Fitting a helical minibinder to a Peniophora DUF6593 protein

The chemical problem at this site was to cover a greasy patch while accommodating the polar groups around it. The target, a DUF6593 domain-containing protein from an unclassified Peniophora, presents aromatic and aliphatic side chains alongside exposed backbone and both acidic and basic residues. The binder was a helical miniprotein of 63 residues. All structures and binding outcomes described here were computed, and none was measured.

The target sequence, which may be one domain of the protein: MELHFMSEDILNTIARDHHGKPVYRIATSSALIPINRTTTISRFEPCTHEDEKLDEATKTALEGDEGDTDLAGYDEHVVAQIVWHGMKQSVFKFAGLEILLKVDEYLPPTSVMKRRRTLNASSGDAYQWAFDERHCWLEEAASRPSGKGVVVAKFHQSVAGLKQNCKHSRLDIDRSLLPILDEVLVSFVWCERRRTERELKSTLGSLSQHL

The starting binder: DEEEQERKLSNLRFKFHIAWIRLKKLKKKSKSGGSSDSKKEIRKALKQLAKLLIELIEMAEKA

A model of the two together, with the target as the first chain:
Amino acid sequence: MELHFMSEDILNTIARDHHGKPVYRIATSSALIPINRTTTISRFEPCTHEDEKLDEATKTALEGDEGDTDLAGYDEHVVAQIVWHGMKQSVFKFAGLEILLKVDEYLPPTSVMKRRRTLNASSGDAYQWAFDERHCWLEEAASRPSGKGVVVAKFHQSVAGLKQNCKHSRLDIDRSLLPILDEVLVSFVWCERRRTERELKSTLGSLSQHL
Amino acid sequence: DEEEQERKLSNLRFKFHIAWIRLKKLKKKSKSGGSSDSKKEIRKALKQLAKLLIELIEMAEKA
Repeated sequence: MELHFMSEDILNTIARDHHGKPVYRIATSSALIPINRTTTISRFEPCTHEDEKLDEATKTALEGDEGDTDLAGYDEHVVAQIVWHGMKQSVFKFAGLEILLKVDEYLPPTSVMKRRRTLNASSGDAYQWAFDERHCWLEEAASRPSGKGVVVAKFHQSVAGLKQNCKHSRLDIDRSLLPILDEVLVSFVWCERRRTERELKSTLGSLSQHL
Repeated sequence: DEEEQERKLSNLRFKFHIAWIRLKKLKKKSKSGGSSDSKKEIRKALKQLAKLLIELIEMAEKA
């Protein structure tokens, strides 16, 4: 499965599948500035009942305001929220639960540099996110006889001006992950944001060394 | 229909998994320096796990 992100800002985008169907919304609440450091992740579901509720008046209002009519046929259900902290760990809140998990509880680090994070899926399988300044990918846990995790998801950043098929960033996800797609996406958002922060810090560190 | 049932089951499994992670952390804290607040939070987490387990069993009986 491929999730194509319609915006460069992973914290404010829509993820669409290969066919262009909306799958996820990632939104950080603020009309002018992201003052509220909460990212909400929602999943789109086709309106089988909502088609009867979304009469012409409602559809007309959505078309007039948004200018994007393909979203009008979908319900959004919140999956999770990520609360970003500058000095403290990020916190995850999952829809329908009165439970807050710190990032080290949900995605335990496996190294001192915290460049690898364990994802213990609800299926009972274990995975490991890995990221550096340039890359973000998910491996199966290294419990296999080969001693190495197979890559089961990989993020591809957009490349300006090279090819039209690279216009949008995308997350490539193995079919085996479809039953836990929400868990993959929620954990991805945190890991990719963390990768971006480390990229910036690495750039600034290099500049200070050359001064 | 069948896809909707599978999605509901996956959501319940995920909620149970999250509650289980929370419980494991609370047990670890209680062992290192137990307070009455820790025991209260453990009880709350156990009640939530029990509720989710009942929902999972009911969903499995419908399949």

In the starting model, the binder's first helix made most of the contacts. Its F14, K15, I18, I21 and R22 lay against a surface formed largely by target F94, Y106 and the loop bearing L97, I99 and L101. Binder H17 hydrogen-bonded to the backbone of target N120, while binder R7 and K25 formed salt bridges with target E45 and E105, respectively. From the second helix, Q48 reached target I99. Each round tested one replacement in the binder against the reference, meaning the best design up to that point.

In round 1, Q48->L raised predicted affinity. The glutamine had touched only target I99, whereas leucine reached both I99 and L97. Exchanging a polar amide for a hydrocarbon branch probably gave this oily loop a more compatible neighbour on the second helix. The L48 design became the reference.

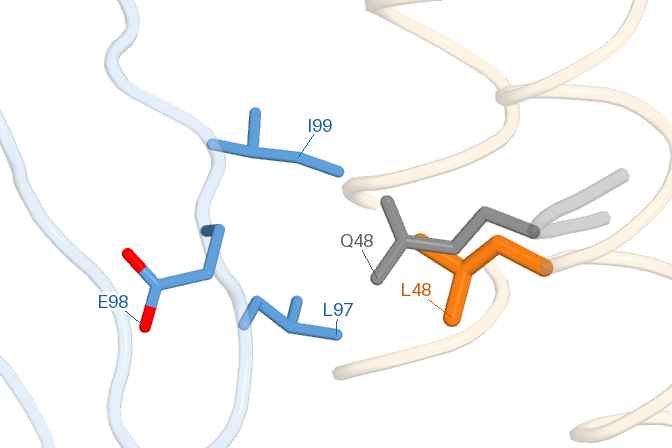
Binder Q48->L beside target L97, E98 and I99, with the old side chain in gray, the new one in orange and target residues in blue. These views use one predicted model apiece and draw its polar contacts as dashes; the discussion ignores those that don't recur across predictions.

Round 2 tried I18->L, and predicted binding was sharply reduced. On the first helix, I18 sat in the middle of the hydrophobic patch, touching target F94, L97, I99, L101 and Y106. With leucine, the binder could not be placed reliably. The two residues are isomers that branch at different carbons, which suggests that shape mattered here beyond hydrophobicity. I18 stayed.

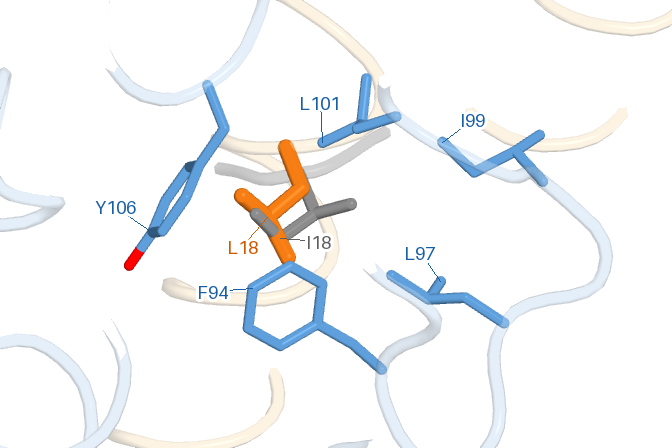
Binder I18->L among target F94, L97, I99, L101 and Y106.

With A19->M in round 3, the design underperformed in silico. The alanine, also on the first helix, only grazed target I99, while methionine lay against both L97 and I99. The added contact does not explain the loss, though a long, flexible side chain may have crowded the loop. Alanine was retained.

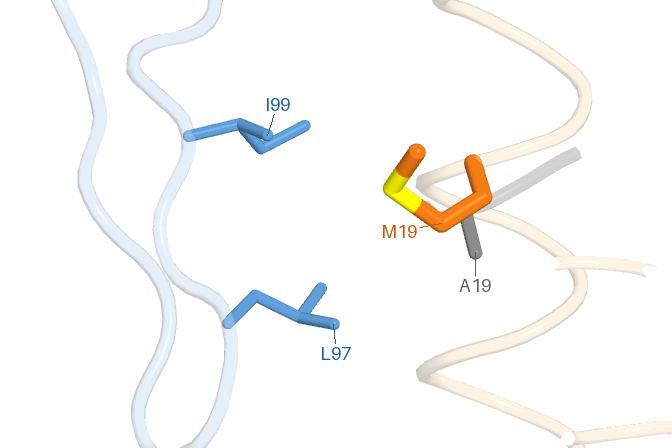
Binder A19->M next to target L97 and I99.

Predicted affinity fell steeply with K15->T in round 4. The lysine had rested against target L97, presumably through its methylene groups, and the threonine variant gave no dependable model of the complex. Threonine is shorter and, being beta-branched, less comfortable in a helix, so either lost reach or poorer helix formation could have been responsible. The reference kept K15.

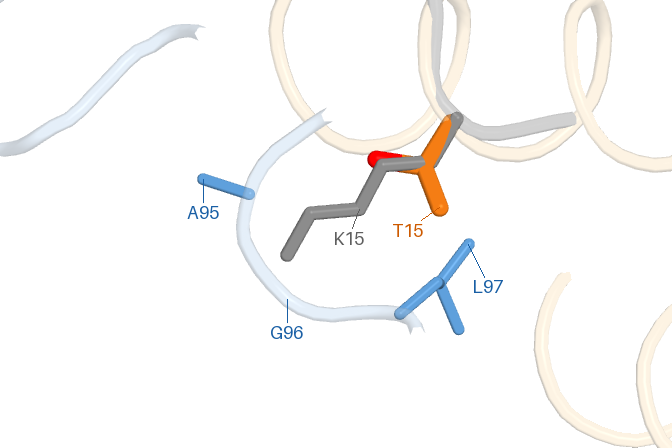
Binder K15->T near target A95, G96 and L97.

Round 5 brought F14->Q, and the modelled interface deteriorated badly. The phenylalanine ring had contacted target F94, Y106 and E183, joining the first helix to the aromatic part of the site. Glutamine left the binding mode uncertain. A flexible amide was probably a poor substitute for that broad nonpolar face, and the replacement was dropped.

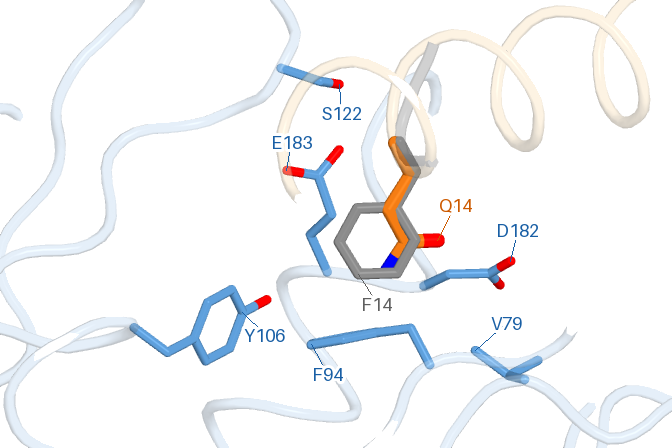
Binder F14->Q with target F94, Y106, D182 and E183 among the surrounding residues.

H17->Y, in round 6, caused a large decrease in predicted affinity. Histidine had hydrogen-bonded to the backbone of target N120 and lain against N120, A121 and S122. No convincing complex emerged with tyrosine. Its longer ring system may have been too bulky so close to the target's main chain. The reference was unchanged.

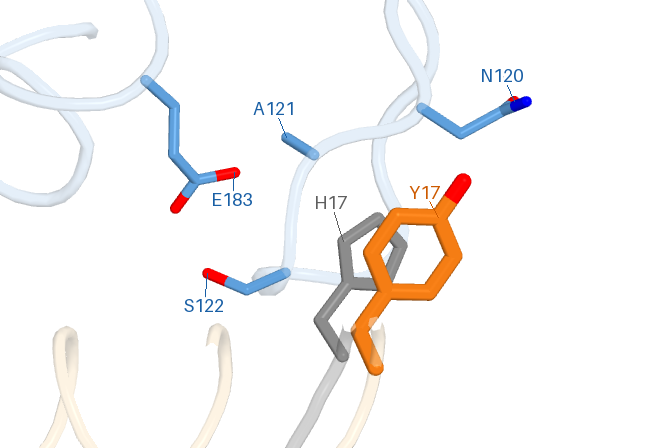
Binder H17->Y facing target N120, A121 and S122.

In round 7, R7->F reduced predicted binding. Near the start of the first helix, the arginine formed a salt bridge with target E45 and touched both E45 and R43, although it also lay near the positive charges of target K21 and R43. Phenylalanine still touched R43 and E45 but could not form the ion pair. Any relief from repulsion apparently failed to repay that loss, and R7 was kept.

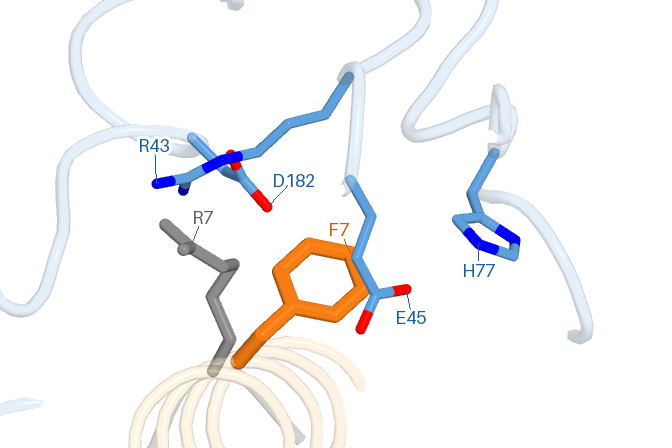
Binder R7->F alongside target R43, E45, H77 and D182.

Predicted binding was essentially unchanged by H17->L in round 8. Leucine remained against target A121 and S122 but gave up the contact with N120, including the backbone hydrogen bond. That bond was evidently dispensable, perhaps because nonpolar contact compensated, which makes size the likelier cause of tyrosine's trouble. With no clear gain, histidine remained in the reference.

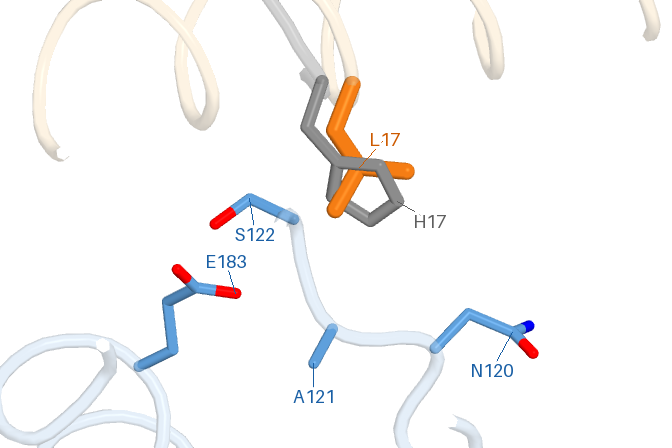
Binder H17->L close to target N120, A121 and S122.

Round 9 tested R7->K, and predicted affinity decreased. Lysine preserved the salt bridge to target E45 and avoided the nearby positive charges, but lost arginine's close packing against R43 and E45. Phenylalanine had kept the packing without the charge, and lysine the charge without the packing. The position seemed to want both, as a flat, charged guanidinium group can provide, so arginine stayed.

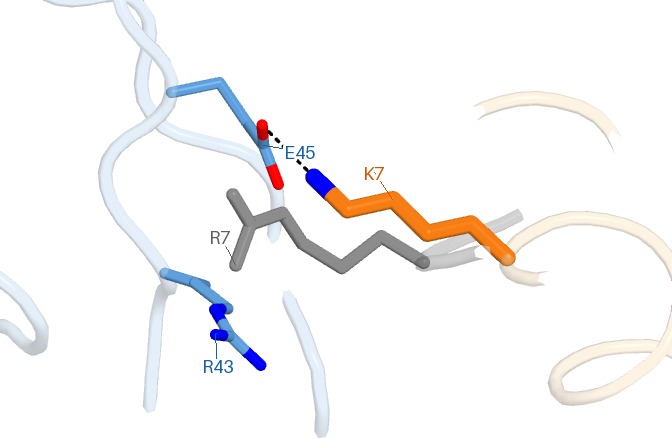
Binder R7->K opposite target R43 and E45.

The I21->A variant of round 10 underperformed in silico by a wide margin. Isoleucine, about a helical turn beyond I18, had leaned on target L101, and with alanine the prediction no longer settled on a trustworthy arrangement. A methyl group was probably too short to cover this side of the hydrophobic patch. I21 was retained.

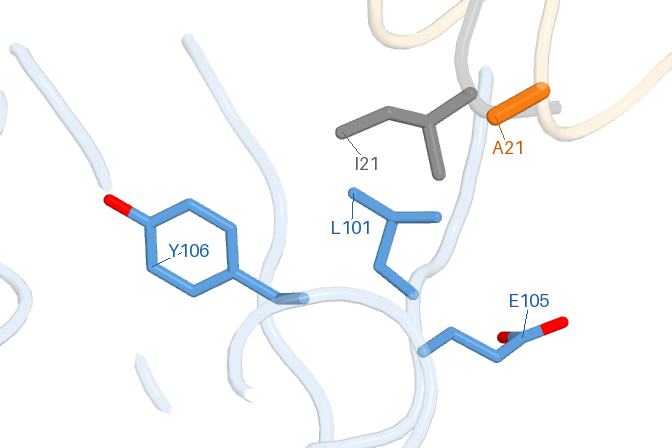
Binder I21->A near target L101, E105 and Y106.

In round 11, F14->G lowered predicted affinity drastically. Glycine removed the ring that had met target F94, Y106 and E183, and the binder's placement became unreliable. Glycine can also loosen a helix, but helix-friendly glutamine had fared badly too, so the missing ring was the simplest common explanation. Phenylalanine stayed in place.

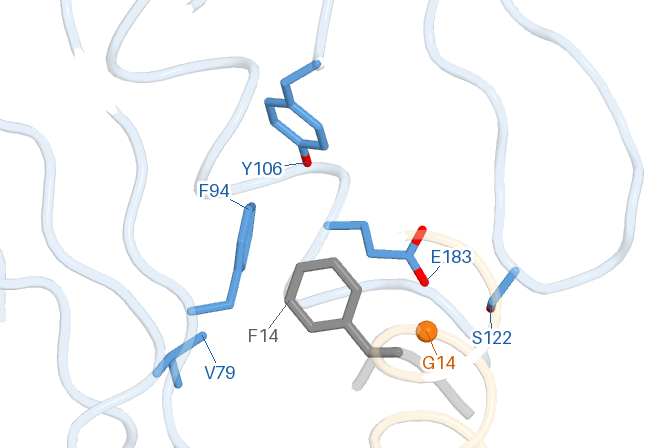
Binder F14->G amid target V79, F94, Y106, S122 and E183.

The modelled interface deteriorated severely with I18->F in round 12. Where isoleucine had nestled among target F94, L97, I99, L101 and Y106, phenylalanine yielded no credible docking. Together with the leucine result, this suggested a closely fitted recess that accepted neither a shifted branch nor a larger ring. The reference again kept I18.

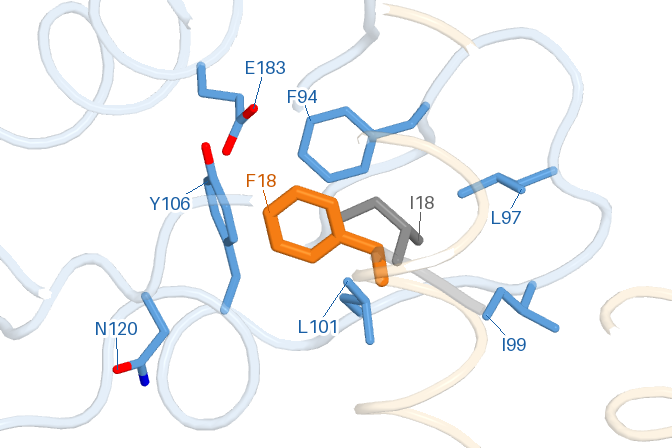
Binder I18->F surrounded by target F94, L97, I99, L101 and Y106.

Round 13 introduced R22->Y, and predicted binding was improved. In the reference, this first-helix arginine touched only target I99 and had no salt bridge to make use of its charge. Tyrosine spanned I99 and L101, and its ring probably covered these aliphatic side chains better than a flexible, charged chain could. The design carrying Y22 and L48 became the reference.

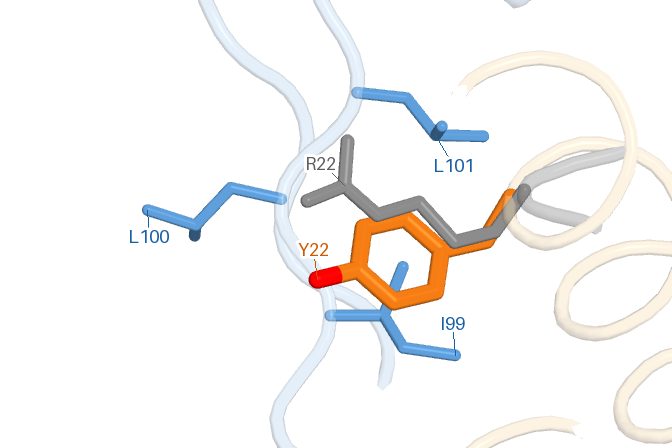
Binder R22->Y against target I99, L100 and L101.

L48->M left predicted affinity about level in round 14. In the current reference, leucine contacted only target L97. Methionine reached I99 as well, and a salt bridge appeared between binder K44 and target E98, yet these additions brought no net benefit. Either aliphatic side chain seemed adequate here, and L48 was kept.

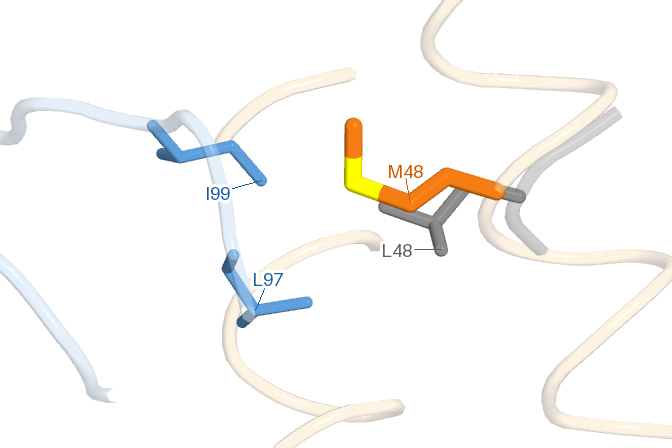
Binder L48->M beside target L97 and I99.

In round 15, Y22->F made no appreciable difference to predicted binding. Phenylalanine met target I99 and L101 just as tyrosine had. Since the two differ only by a hydroxyl, the earlier gain most likely came from the ring. Tyrosine remained in the reference.

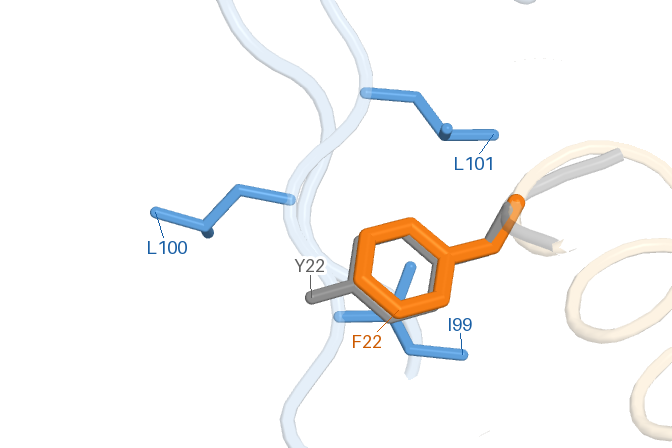
Binder Y22->F next to target I99, L100 and L101.

With H17->N in round 16, predicted affinity rose. Asparagine kept the hydrogen bond to the backbone of target N120 and the contact with S122, while shedding histidine's packing against N120 and A121. Elsewhere, binder F14 gained a contact with target D182, and binder R7 lost its packing against target E45, though not the salt bridge. A compact amide may have let the helix settle better while still satisfying the backbone, consistent with leucine being tolerated and bulky tyrosine not. N17 joined the reference.

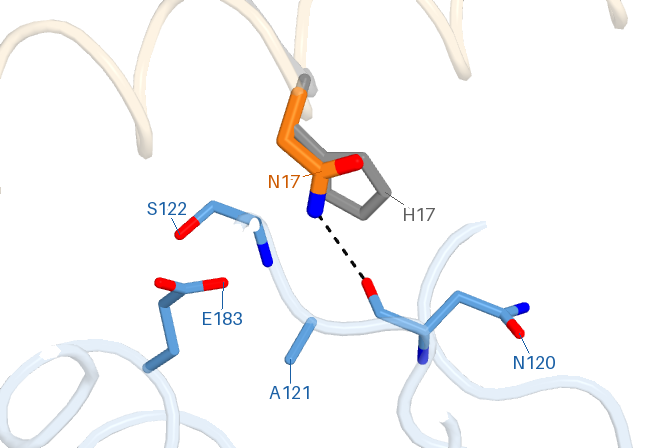
Binder H17->N facing target N120, A121, S122 and E183.

Round 17 tried K24->G, and predicted binding was effectively unchanged. Neither residue made a persistent contact with the target from this first-helix position, so there was presumably little at the interface to lose. The replacement was not carried forward.

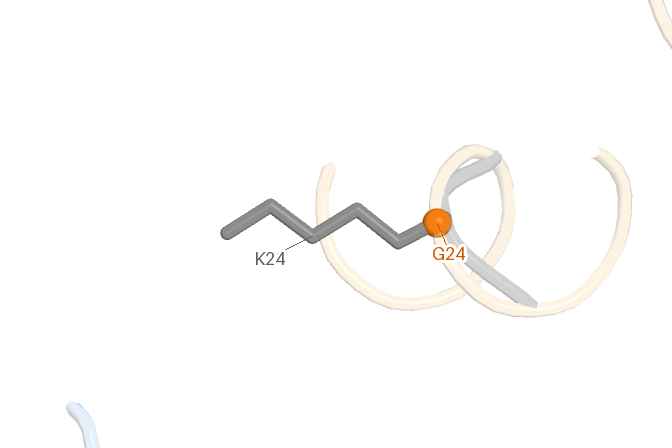
Binder K24->G, with no target residue near enough to be drawn.

The best design overall combined Q48->L, R22->Y and H17->N. It far outperformed the starting binder in silico, and its interface was predicted with confidence. In that model, binder R7 formed salt bridges with both target E45 and D182, and binder S10 hydrogen-bonded to the backbone of target P179.

The final binder: DEEEQERKLSNLRFKFNIAWIYLKKLKKKSKSGGSSDSKKEIRKALKLLAKLLIELIEMAEKA

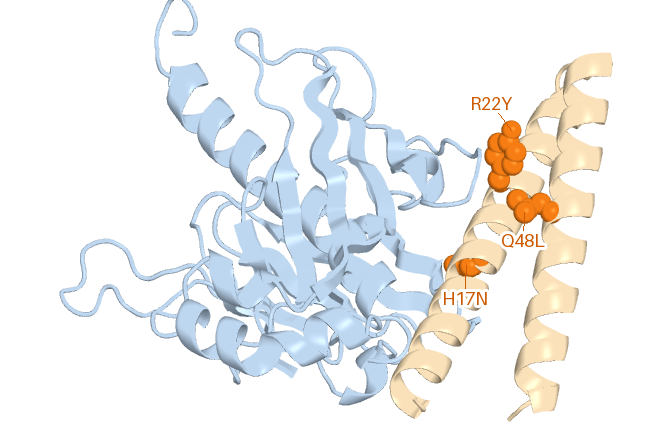
The whole final complex, with the target in pale blue, the binder in pale orange and the side chains that differ from the start as orange spheres.

For this target, the predictions favor a closely fitted hydrophobic centre on the binder's first helix: phenylalanine at 14 against target F94 and E183, isoleucine at 18 within the patch formed by F94, L97, I99, L101 and Y106, and isoleucine at 21 against L101. They favor covering the target's greasy loop with lysine's long chain at binder position 15, an aromatic ring at 22, and leucine or methionine at 48. Along the polar border, they favor a small hydrogen-bonding side chain such as asparagine at 17 for the backbone of target N120, and arginine at 7 for target E45. The bridge from binder K25 to target E105 was present in both the starting and final models but was never tested.

The predictions argue against removing the ring at binder position 14, reshaping or enlarging 18, shortening 15 or 21, adding bulk at 17 or 19, and giving up either charge or packing at 7. Extra contacts alone did not ensure better predicted binding, which appeared to depend on each side chain matching the shape and polarity of the surface it faced.